# Designing a minibinder for UPF0235 protein Bresu_0148

The target is UPF0235 protein Bresu_0148, from Pseudomonadota.

Target sequence: MARLPVRLTPGASTDRIDGWDADPEGRPVLKVRVRARPVEGEANAALILLLAKALGVPRSTVSLARGGQSRLKMIEVEGLDDAGLRARLTDL

Starting binder sequence: DNNYYYFAEQIFDRKKGIGTLKLYLVKNGKTTLIQEYKEKFKAKNKKGELPERFEVKFSKGEDIDDVIEKALDYFDKIIEELENQ

The predicted pose of the binder on its target:
């Protein structure tokens, strides 16, 4: 199971994976934008769908492990290790 | 054309632990709320303070996605400061 830290921007004009940045502790975080509003949890669903499509994995293997009200989310992906996850994202 | 601008109103309620970012478009003499963001935080100092308010005005004609990113970065920075002060 691979873990993917994401910084999510909801309410954007498009759904897009923007690339890598750093969290406040300097650790890698993937910037992602979605059109979905932050209210009502729709942004999290849009994030999961976008990531599953981009990674080429079934949606059911992608879940939100942690992220509450924060824009910083932790995504878990079944059936990949961390190296496999990074390899699929490097070619974006 | 570039005859518009955005501004952000940021409101932080230390007692409730709620930050609110409202993004407005100003065009043709009208101000329209276009997006609202809310985030919970744990303020370090919660004593009897009224909500704090900050405003940020963006450049004329600046792209909406750049504005959103900058506004949320300011918002997150203020929340971090409130959680540590």
């Amino acid at each position: 199971m691979a873990r993917l830290p994401v910084r999510l921007t909801p309410g954007a004009s498009t759904d897009r994976i923007d690339g890598w940045d750093a969290d406040p502790e300097g650790r890698p975080v993937l910037k992602v934008r979605v059109r979905a509003r932050p209210v009502e949890g729709e942004a999290n669903a849009a994030l999961i769908l976008l990531l599953a499509k981009a990674l080429g994995v079934p949606r059911s293997t992608v879940s939100l492990a942690r992220g509450g009200q924060s824009r910083l989310k932790m995504i878990e992906v079944e059936g990949l290790d961390d190296a496999g996850l990074r390899a699929r994202l490097t070619d974006l | 054309d570039n005859n518009y601008y955005y501004f952000a109103e940021q409101i932080f309620d230390r007692k409730k632990g709620i930050g609110t970012l409202k993004l407005y478009l100003v065009k043709n003499g009208k101000t329209t709320l276009i997006q609202e963001y809310k985030e919970k935080f744990k303020a370090k100092n919660k004593k009897g303070e009224l909500p704090e308010r900050f405003e940020v005005k963006f450049s004329k004609g600046e792209d909406i996605d750049d504005v959103i990113e900058k506004a949320l970065d300011y918002f997150d920075k203020i929340i971090e400061e409130l959680e540590n002060q």

All structures here are computed, so every effect on binding is a prediction rather than a measurement.

## Candidate 1: Tyr37His, Lys40Ile, Leu72Phe

With Tyr37His, Lys40Ile and Leu72Phe, the binder's predicted hold on the target loosens sharply. In the parent (the best design so far, here the starting one), Tyr37 on binder strand 3 hydrogen-bonds to the backbone of target Pro10 and rests against target Pro10 and Pro38. Leu72 on binder helix 1 lies against target Arg71, while binder Lys40 has no lasting contact. The variant has no reliable bound model, so the cause is unclear, and the parent stays.

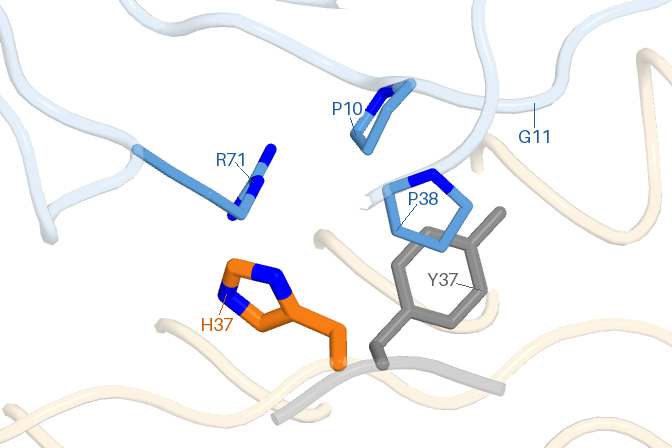
Tyr37His near target Pro10, Gly11, Pro38 and Arg71, with the old side chain gray, the new one orange and target residues blue. Here and below, any dashes link polar atoms that lie close in one sampled model; the text goes by what most predictions agree on, which may be fewer bonds.

## Candidate 2: Gln35Lys, Glu36Asn, Asp65Glu

Gln35Lys, Glu36Asn and Asp65Glu are predicted to render the binder far less potent at binding than the parent. Binder Gln35 originally hydrogen-bonds to the backbone of target Gly11, and binder Glu36 grazes target Pro38. Binder Asp65 hydrogen-bonds to both backbone and side chain of target Ser13 and forms a salt bridge with target Arg33. A longer glutamate might overshoot these partners, but the variant cannot be placed reliably, and all three edits are dropped.

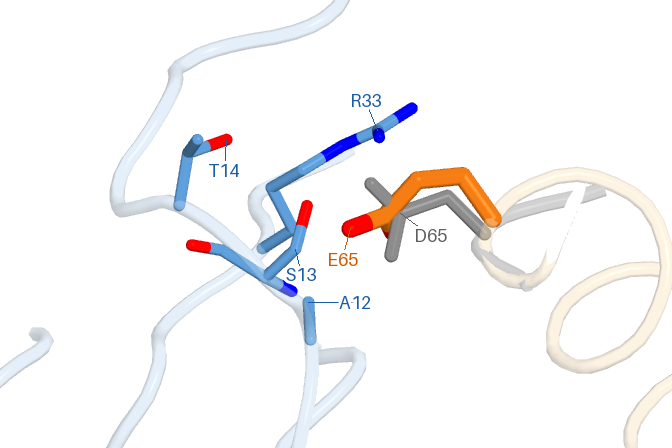
Asp65Glu laid onto the parent's pose, near target Ala12, Ser13, Thr14 and Arg33.

## Candidate 3: Glu39Asp, Lys40His, Glu69Arg

With Glu39Asp, Lys40His and Glu69Arg in place, modelled binding is much weaker than for the parent. The binder's two strand positions have little contact to lose, but its helix residue Glu69 forms a salt bridge with target Lys31. Arginine there could turn attraction into repulsion, although no dependable complex emerges to show it. The parent is kept.

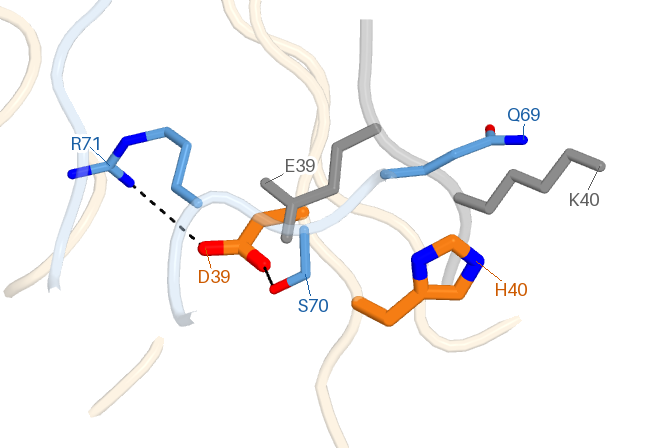
Glu39Asp and Lys40His beside target Gln69, Ser70 and Arg71.

## Candidate 4: Glu69Asp

Under Glu69Asp, predicted binding is better. The shorter acid keeps its charge but switches its salt bridge from target Lys31 to target Arg33. Elsewhere, binder Glu39 gains a hydrogen bond to the backbone of target Arg71, while binder Asp73 loses its salt bridge to that arginine. These distant changes suggest that the binder settles a little differently on the target. This candidate becomes the parent.

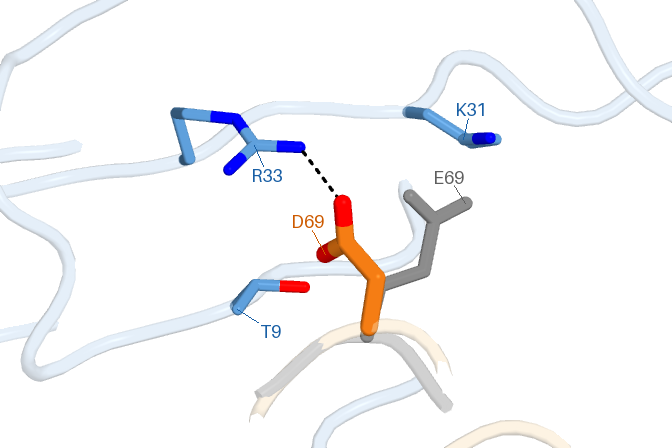
Glu69Asp with target Thr9, Lys31 and Arg33.

## Candidate 5: Tyr37Ile, Asp69Tyr, Leu72Glu

With Tyr37Ile, Asp69Tyr and Leu72Glu in place, the binder is expected to underperform the parent by a wide margin. The edits remove the ring against target Pro10 and Pro38, the charge paired with target Arg33, and the nonpolar contact with target Arg71. Any of these losses could matter, and the new binding geometry is uncertain. None is carried forward.

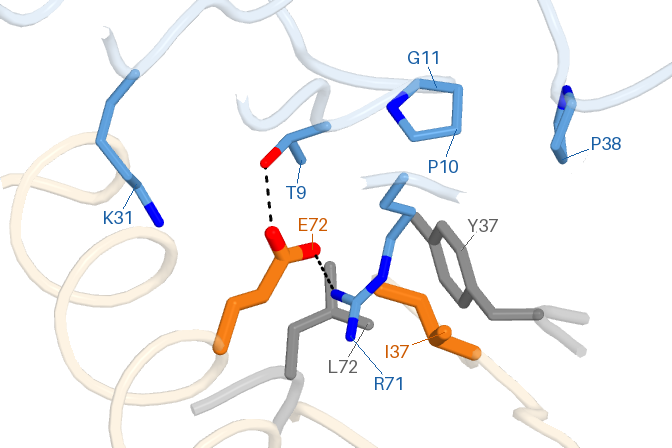
Tyr37Ile and Leu72Glu near target Thr9, Pro10, Pro38 and Arg71.

## Candidate 6: Leu72Val, Phe75Gln

Benchmarked against the parent, the variant with Leu72Val and Phe75Gln ranks about equally for predicted binding. Binder Val72 still lies against target Arg71 and adds a hydrogen bond to it through its own backbone. Binder Gln75 also hydrogen-bonds to that arginine, whereas the phenylalanine has no steady partner, and binder Asp76 gains a salt bridge with target Arg7. The new polar contacts may only repay the cost of shedding water and trimming nonpolar surface. The parent stays.

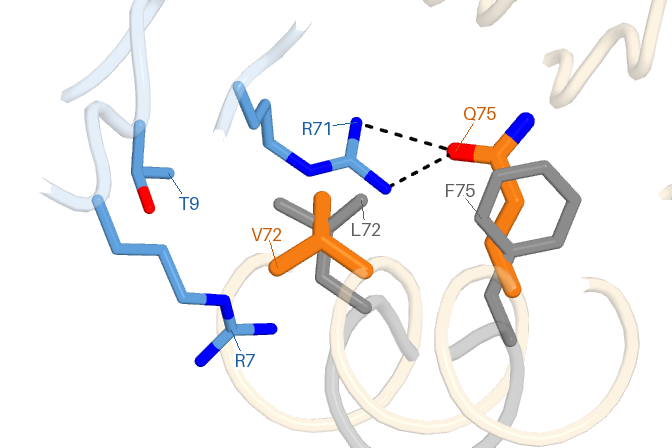
Leu72Val and Phe75Gln with target Arg7, Thr9 and Arg71.

## Candidate 7: Gln35Arg, Glu39Asp, Asp76Gln

With Gln35Arg, Glu39Asp and Asp76Gln, the binder's computed grip slackens greatly. In the parent, Gln35 and Glu39 hydrogen-bond to the target backbone at Gly11 and Arg71 respectively, and binder Asp76 pairs with the charge of target Arg71. Adding a positive charge and removing a negative one may suit this basic surface poorly, but there is no trustworthy pose to inspect. The edits are discarded.

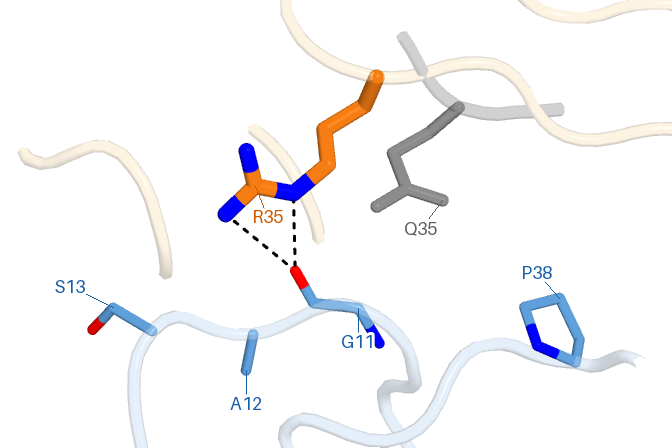
Gln35Arg near target Gly11, Ala12, Ser13 and Pro38.

## Candidate 8: Leu72Ile

Leu72Ile is expected to leave the binder far less potent at binding than the parent. Leucine rests against target Arg71, whereas the isoleucine variant finds no convincing placement. The two are alike in size and hydrophobicity, which points to shape. Branching close to the backbone is unlikely to be the whole explanation, since valine shares it and is tolerated alongside Phe75Gln. Leucine stays.

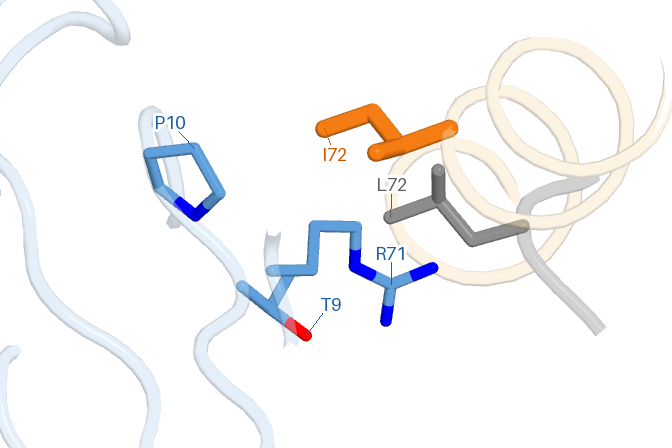
Leu72Ile beside target Thr9, Pro10 and Arg71.

## Candidate 9: Leu72Glu, Phe75Tyr

With Leu72Glu and Phe75Tyr in place, predicted binding is far weaker than for the parent. Glutamate could in principle pair with target Arg71, but it gives up the leucine's nonpolar contact there, and the model settles on no clear complex. Binder Phe75 has no steady target contact to lose, though its edit may still contribute. Both edits are dropped.

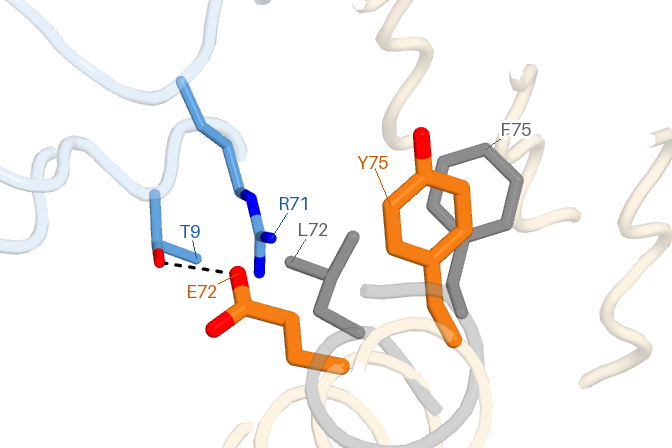
Leu72Glu and Phe75Tyr with target Thr9 and Arg71.

## Candidate 10: Gln10Ile, Glu39Arg, Ile68Leu

Under Gln10Ile, Glu39Arg and Ile68Leu, modelled binding improves. On the binder's helix, Ile68 only brushes target Thr9 and Gly11, whereas Leu68 sits against target Ala12. Binder Arg39 gives up the glutamate's hydrogen bond to target Arg71 and just skims target Gln69 and Ser70, while position 10 on binder strand 1 has no steady contact either way.

Salt bridges also form from binder Asp69 to target Lys31 and from binder Asp73 to target Arg71. A better seated helix is a plausible explanation, but no single edit can take the credit. All three enter the new parent.

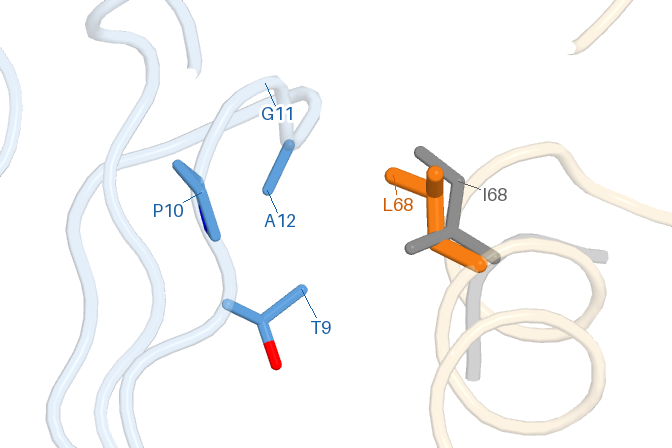
Ile68Leu near target Thr9, Pro10, Gly11 and Ala12.

## Candidate 11: Arg39Pro, Leu72Phe

With Arg39Pro and Leu72Phe in place, the binder is predicted to fall far short of the parent. Binder Phe72 reaches target Thr9 and Pro10 as well as Arg71, but binder Tyr37 loses its hydrogen bond and packing with target Pro10. Binder Pro39 loses the arginine's light contacts. The larger ring may crowd the site, or proline, which lacks a backbone NH, may disturb the strand. Neither edit is kept.

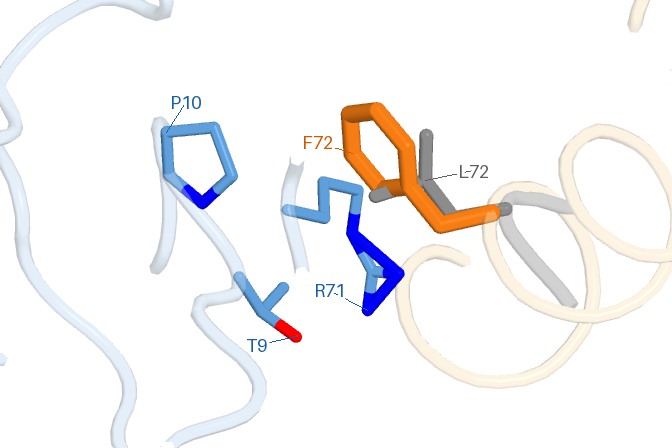
Leu72Phe with target Thr9, Pro10 and Arg71.

## Candidate 12: Asn28Asp, Gln35Tyr

Compared with the parent, the variant with Asn28Asp and Gln35Tyr ranks far lower for computed binding. Binder loop position 28 makes no steady contact before or after. This parent's Gln35 simply leans on target Pro38, whereas Tyr35 covers target Gly11 and hydrogen-bonds to the backbone of target Pro10, a bond that binder Tyr37 loses. Binder Asp69 also parts from target Arg33. These losses may outweigh new contacts from binder Arg39 to target Gln69 and from binder Leu68 to target Thr9. The parent stays.

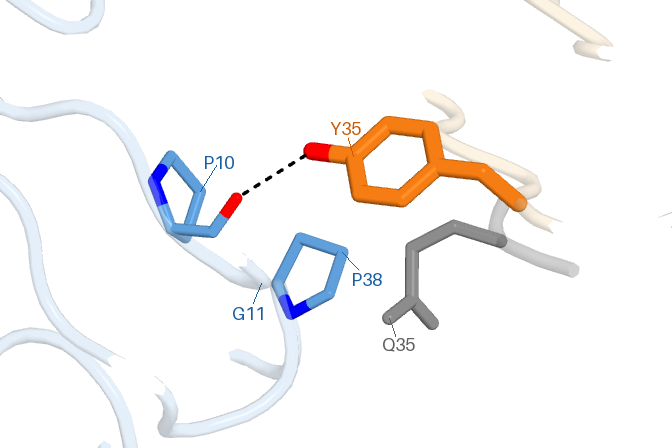
Gln35Tyr beside target Pro10, Gly11 and Pro38.

## Candidate 13: Gln35Met, Tyr37Ile

With Gln35Met and Tyr37Ile, the binder's modelled hold becomes much looser. Both original residues touch target Pro38, and the tyrosine also packs against and hydrogen-bonds to target Pro10. Isoleucine offers neither a flat ring nor a hydroxyl, so hydrophobicity alone may not satisfy these prolines. The variant's placement is unresolved, and both edits are set aside.

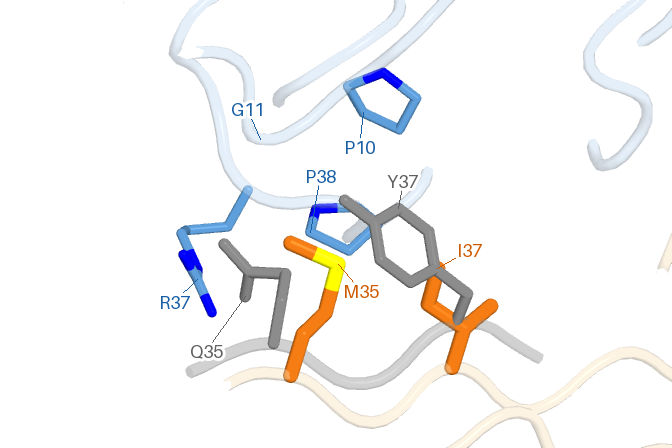
Tyr37Ile and Gln35Met near target Pro10, Gly11, Arg37 and Pro38.

## Candidate 14: Asp69Glu, Asp73Glu, Asp76Gln

Asp69Glu, Asp73Glu and Asp76Gln are predicted to make the binder much less potent at binding than the parent. Binder Asp69 pairs with target Lys31 and Arg33, and binder Asp73 and Asp76 pair with target Arg71. Lengthening two acids and neutralizing the third may spoil this match of charges, though no credible bound structure confirms it. The aspartates remain.

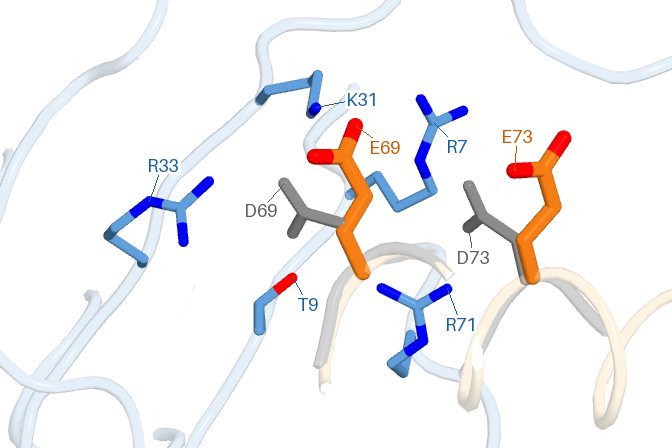
Asp69Glu and Asp73Glu laid onto the parent's pose, near target Arg7, Lys31, Arg33 and Arg71.

## Candidate 15: Gln35Phe

With Gln35Phe in place, computed binding is far weaker than for the parent. The ring extends the glutamine's contact with target Pro38 to target Pro10 and Gly11. Binder Tyr37 loses its hydrogen bond and packing with target Pro10 and meets target Arg71 instead. In this parent, the added packing apparently does not pay for displacing the tyrosine. The parent is unchanged.

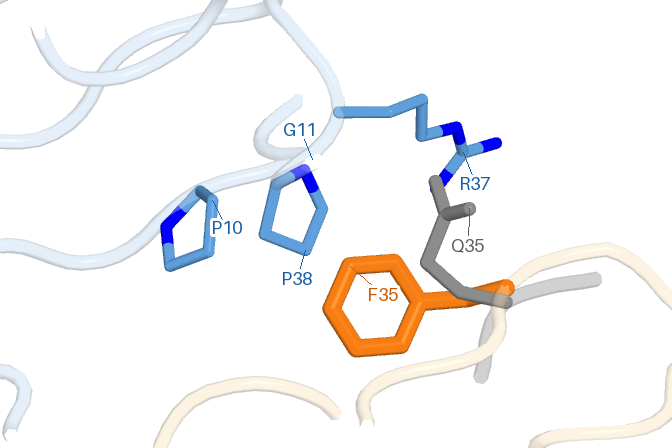
Gln35Phe with target Pro10, Gly11, Arg37 and Pro38.

## Candidate 16: Ile64Tyr, Glu80Leu

Under Ile64Tyr and Glu80Leu, binding is predicted to be better. Binder Ile64 scarcely reaches target Ser13, but Tyr64 lies against target Ala12 and hydrogen-bonds to the backbone of target Gly11. Binder position 80 grazes target Pro24 with either side chain.

Binder Gln35 regains its hydrogen bond to target Gly11 and binder Leu68 picks up target Thr9, while binder Asp69 loses target Arg33. Tyrosine's ring and hydroxyl seem well suited to a loop of small residues with accessible backbone, although its effect is not isolated. Both edits pass into the parent.

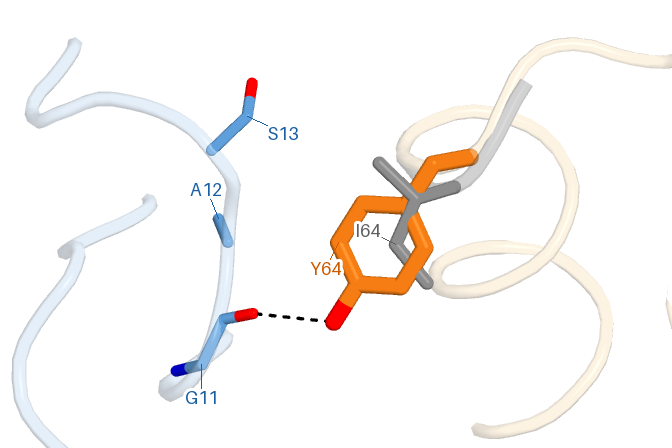
Ile64Tyr beside target Gly11, Ala12 and Ser13.

## Candidate 17: Asp65Tyr

With Asp65Tyr in place, the binder heavily underperforms the parent in the predictions. The aspartate hydrogen-bonds to the backbone and side chain of target Ser13 and pairs with target Arg33. A bulky, neutral ring cannot make that salt bridge and probably fits the loop poorly, and the variant has no well-defined bound position. Binder Asp65 is retained.

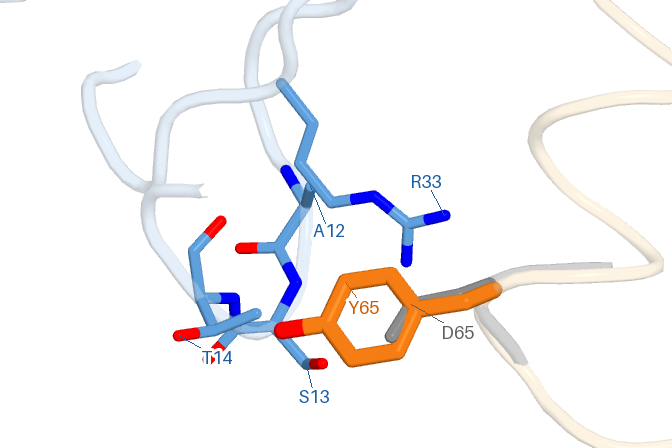
Asp65Tyr laid onto the parent's pose, near target Ala12, Ser13, Thr14 and Arg33.

## Candidate 18: Gln35Phe

Benchmarked against the current parent, the Gln35Phe variant ranks higher for predicted binding. The glutamine's hydrogen bond to target Gly11 gives way to ring packing across target Pro10, Gly11 and Pro38, and binder Tyr37 again leaves target Pro10 for target Arg71.

The new contacts match those of candidate 15, so they do not explain the reversal. The two variants differ only by Ile64Tyr and Glu80Leu. One possibility is that binder Tyr64 holds the target loop well enough to free binder Tyr37 from that role. The edit is carried forward.

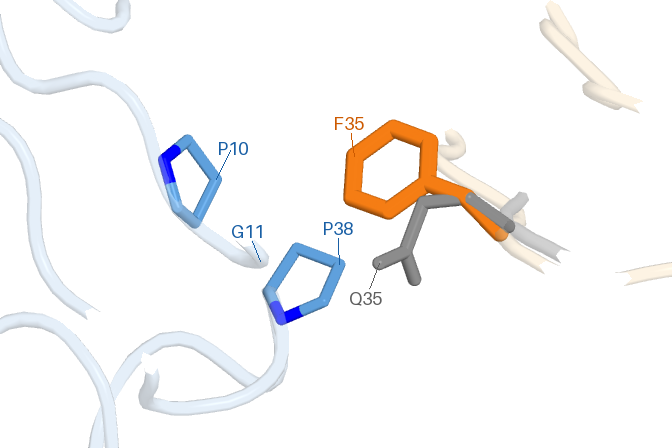
Gln35Phe with target Pro10, Gly11 and Pro38.

## Candidate 19: Glu36Asp, Lys38Ala, Asp65Ala

With Glu36Asp, Lys38Ala and Asp65Ala, the binder's expected hold weakens severely. Binder Glu36 only skims target Pro38, and binder Lys38 has no steady partner. Alanine cannot reproduce the polar bonds of binder Asp65 to target Ser13 and Arg33, making it the likeliest cause, but the edits come together and the pose is uncertain. The parent stays.

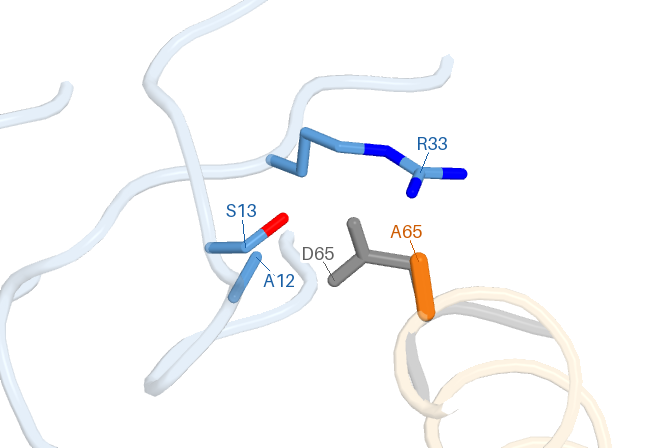
Asp65Ala near target Ala12, Ser13 and Arg33.

## The final design

Candidate 18 is the best design overall, with predicted binding far better than the start and a confidently modelled interface. It carries Gln10Ile, Gln35Phe, Glu39Arg, Ile64Tyr, Ile68Leu, Glu69Asp and Glu80Leu.

Final binder sequence: DNNYYYFAEIIFDRKKGIGTLKLYLVKNGKTTLIFEYKRKFKAKNKKGELPERFEVKFSKGEDYDDVLDKALDYFDKIILELENQ

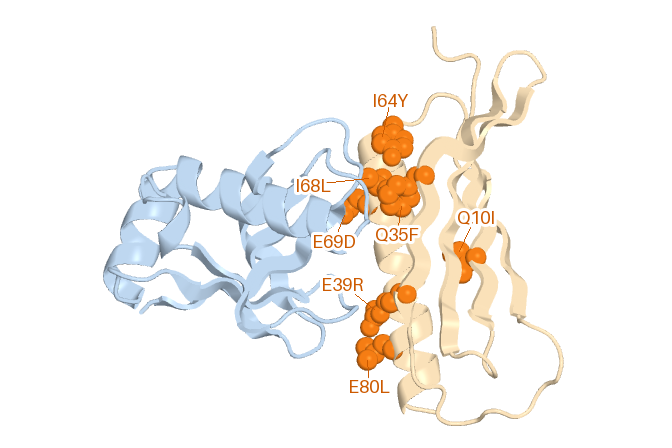
The final complex, with the target pale blue, the binder pale orange and side chains that differ from the start as orange spheres.

## What this target wants from a binder

The predictions favor a row of short acids along binder helix 1: Asp65 for target Ser13 and Arg33, Asp69 for target Lys31, and Asp73 and Asp76 for target Arg71. Single edits support aspartate over tyrosine at 65 and over glutamate at 69. Evidence for the other two comes from contacts and combined edits.

Beside the acids, the models favor nonpolar side chains of particular shapes. Binder Leu68 meets target Thr9 and Ala12, and binder Leu72 meets target Arg71, where even isoleucine fares badly. Binder Leu80 rests on target Pro24, though its own contribution is unknown.

Aromatic rings are favored around the target's prolines and the adjoining loop. Binder Tyr64 engages target Gly11 and Ala12, while binder Tyr37 ends up against target Pro38 and Arg71, hydrogen-bonded to the backbone of target Gln69. Binder Phe35 covers target Pro10, Gly11 and Pro38, but is predicted to help only in the parent carrying Tyr64 and Leu80, so a rejected edit can merit another test once its surroundings change.

The predictions argue against replacing binder Asp65 and, less directly because the edits are combined, against replacing binder Tyr37, neutralizing or reversing the helix acids, or putting an acid or a large ring at binder position 72.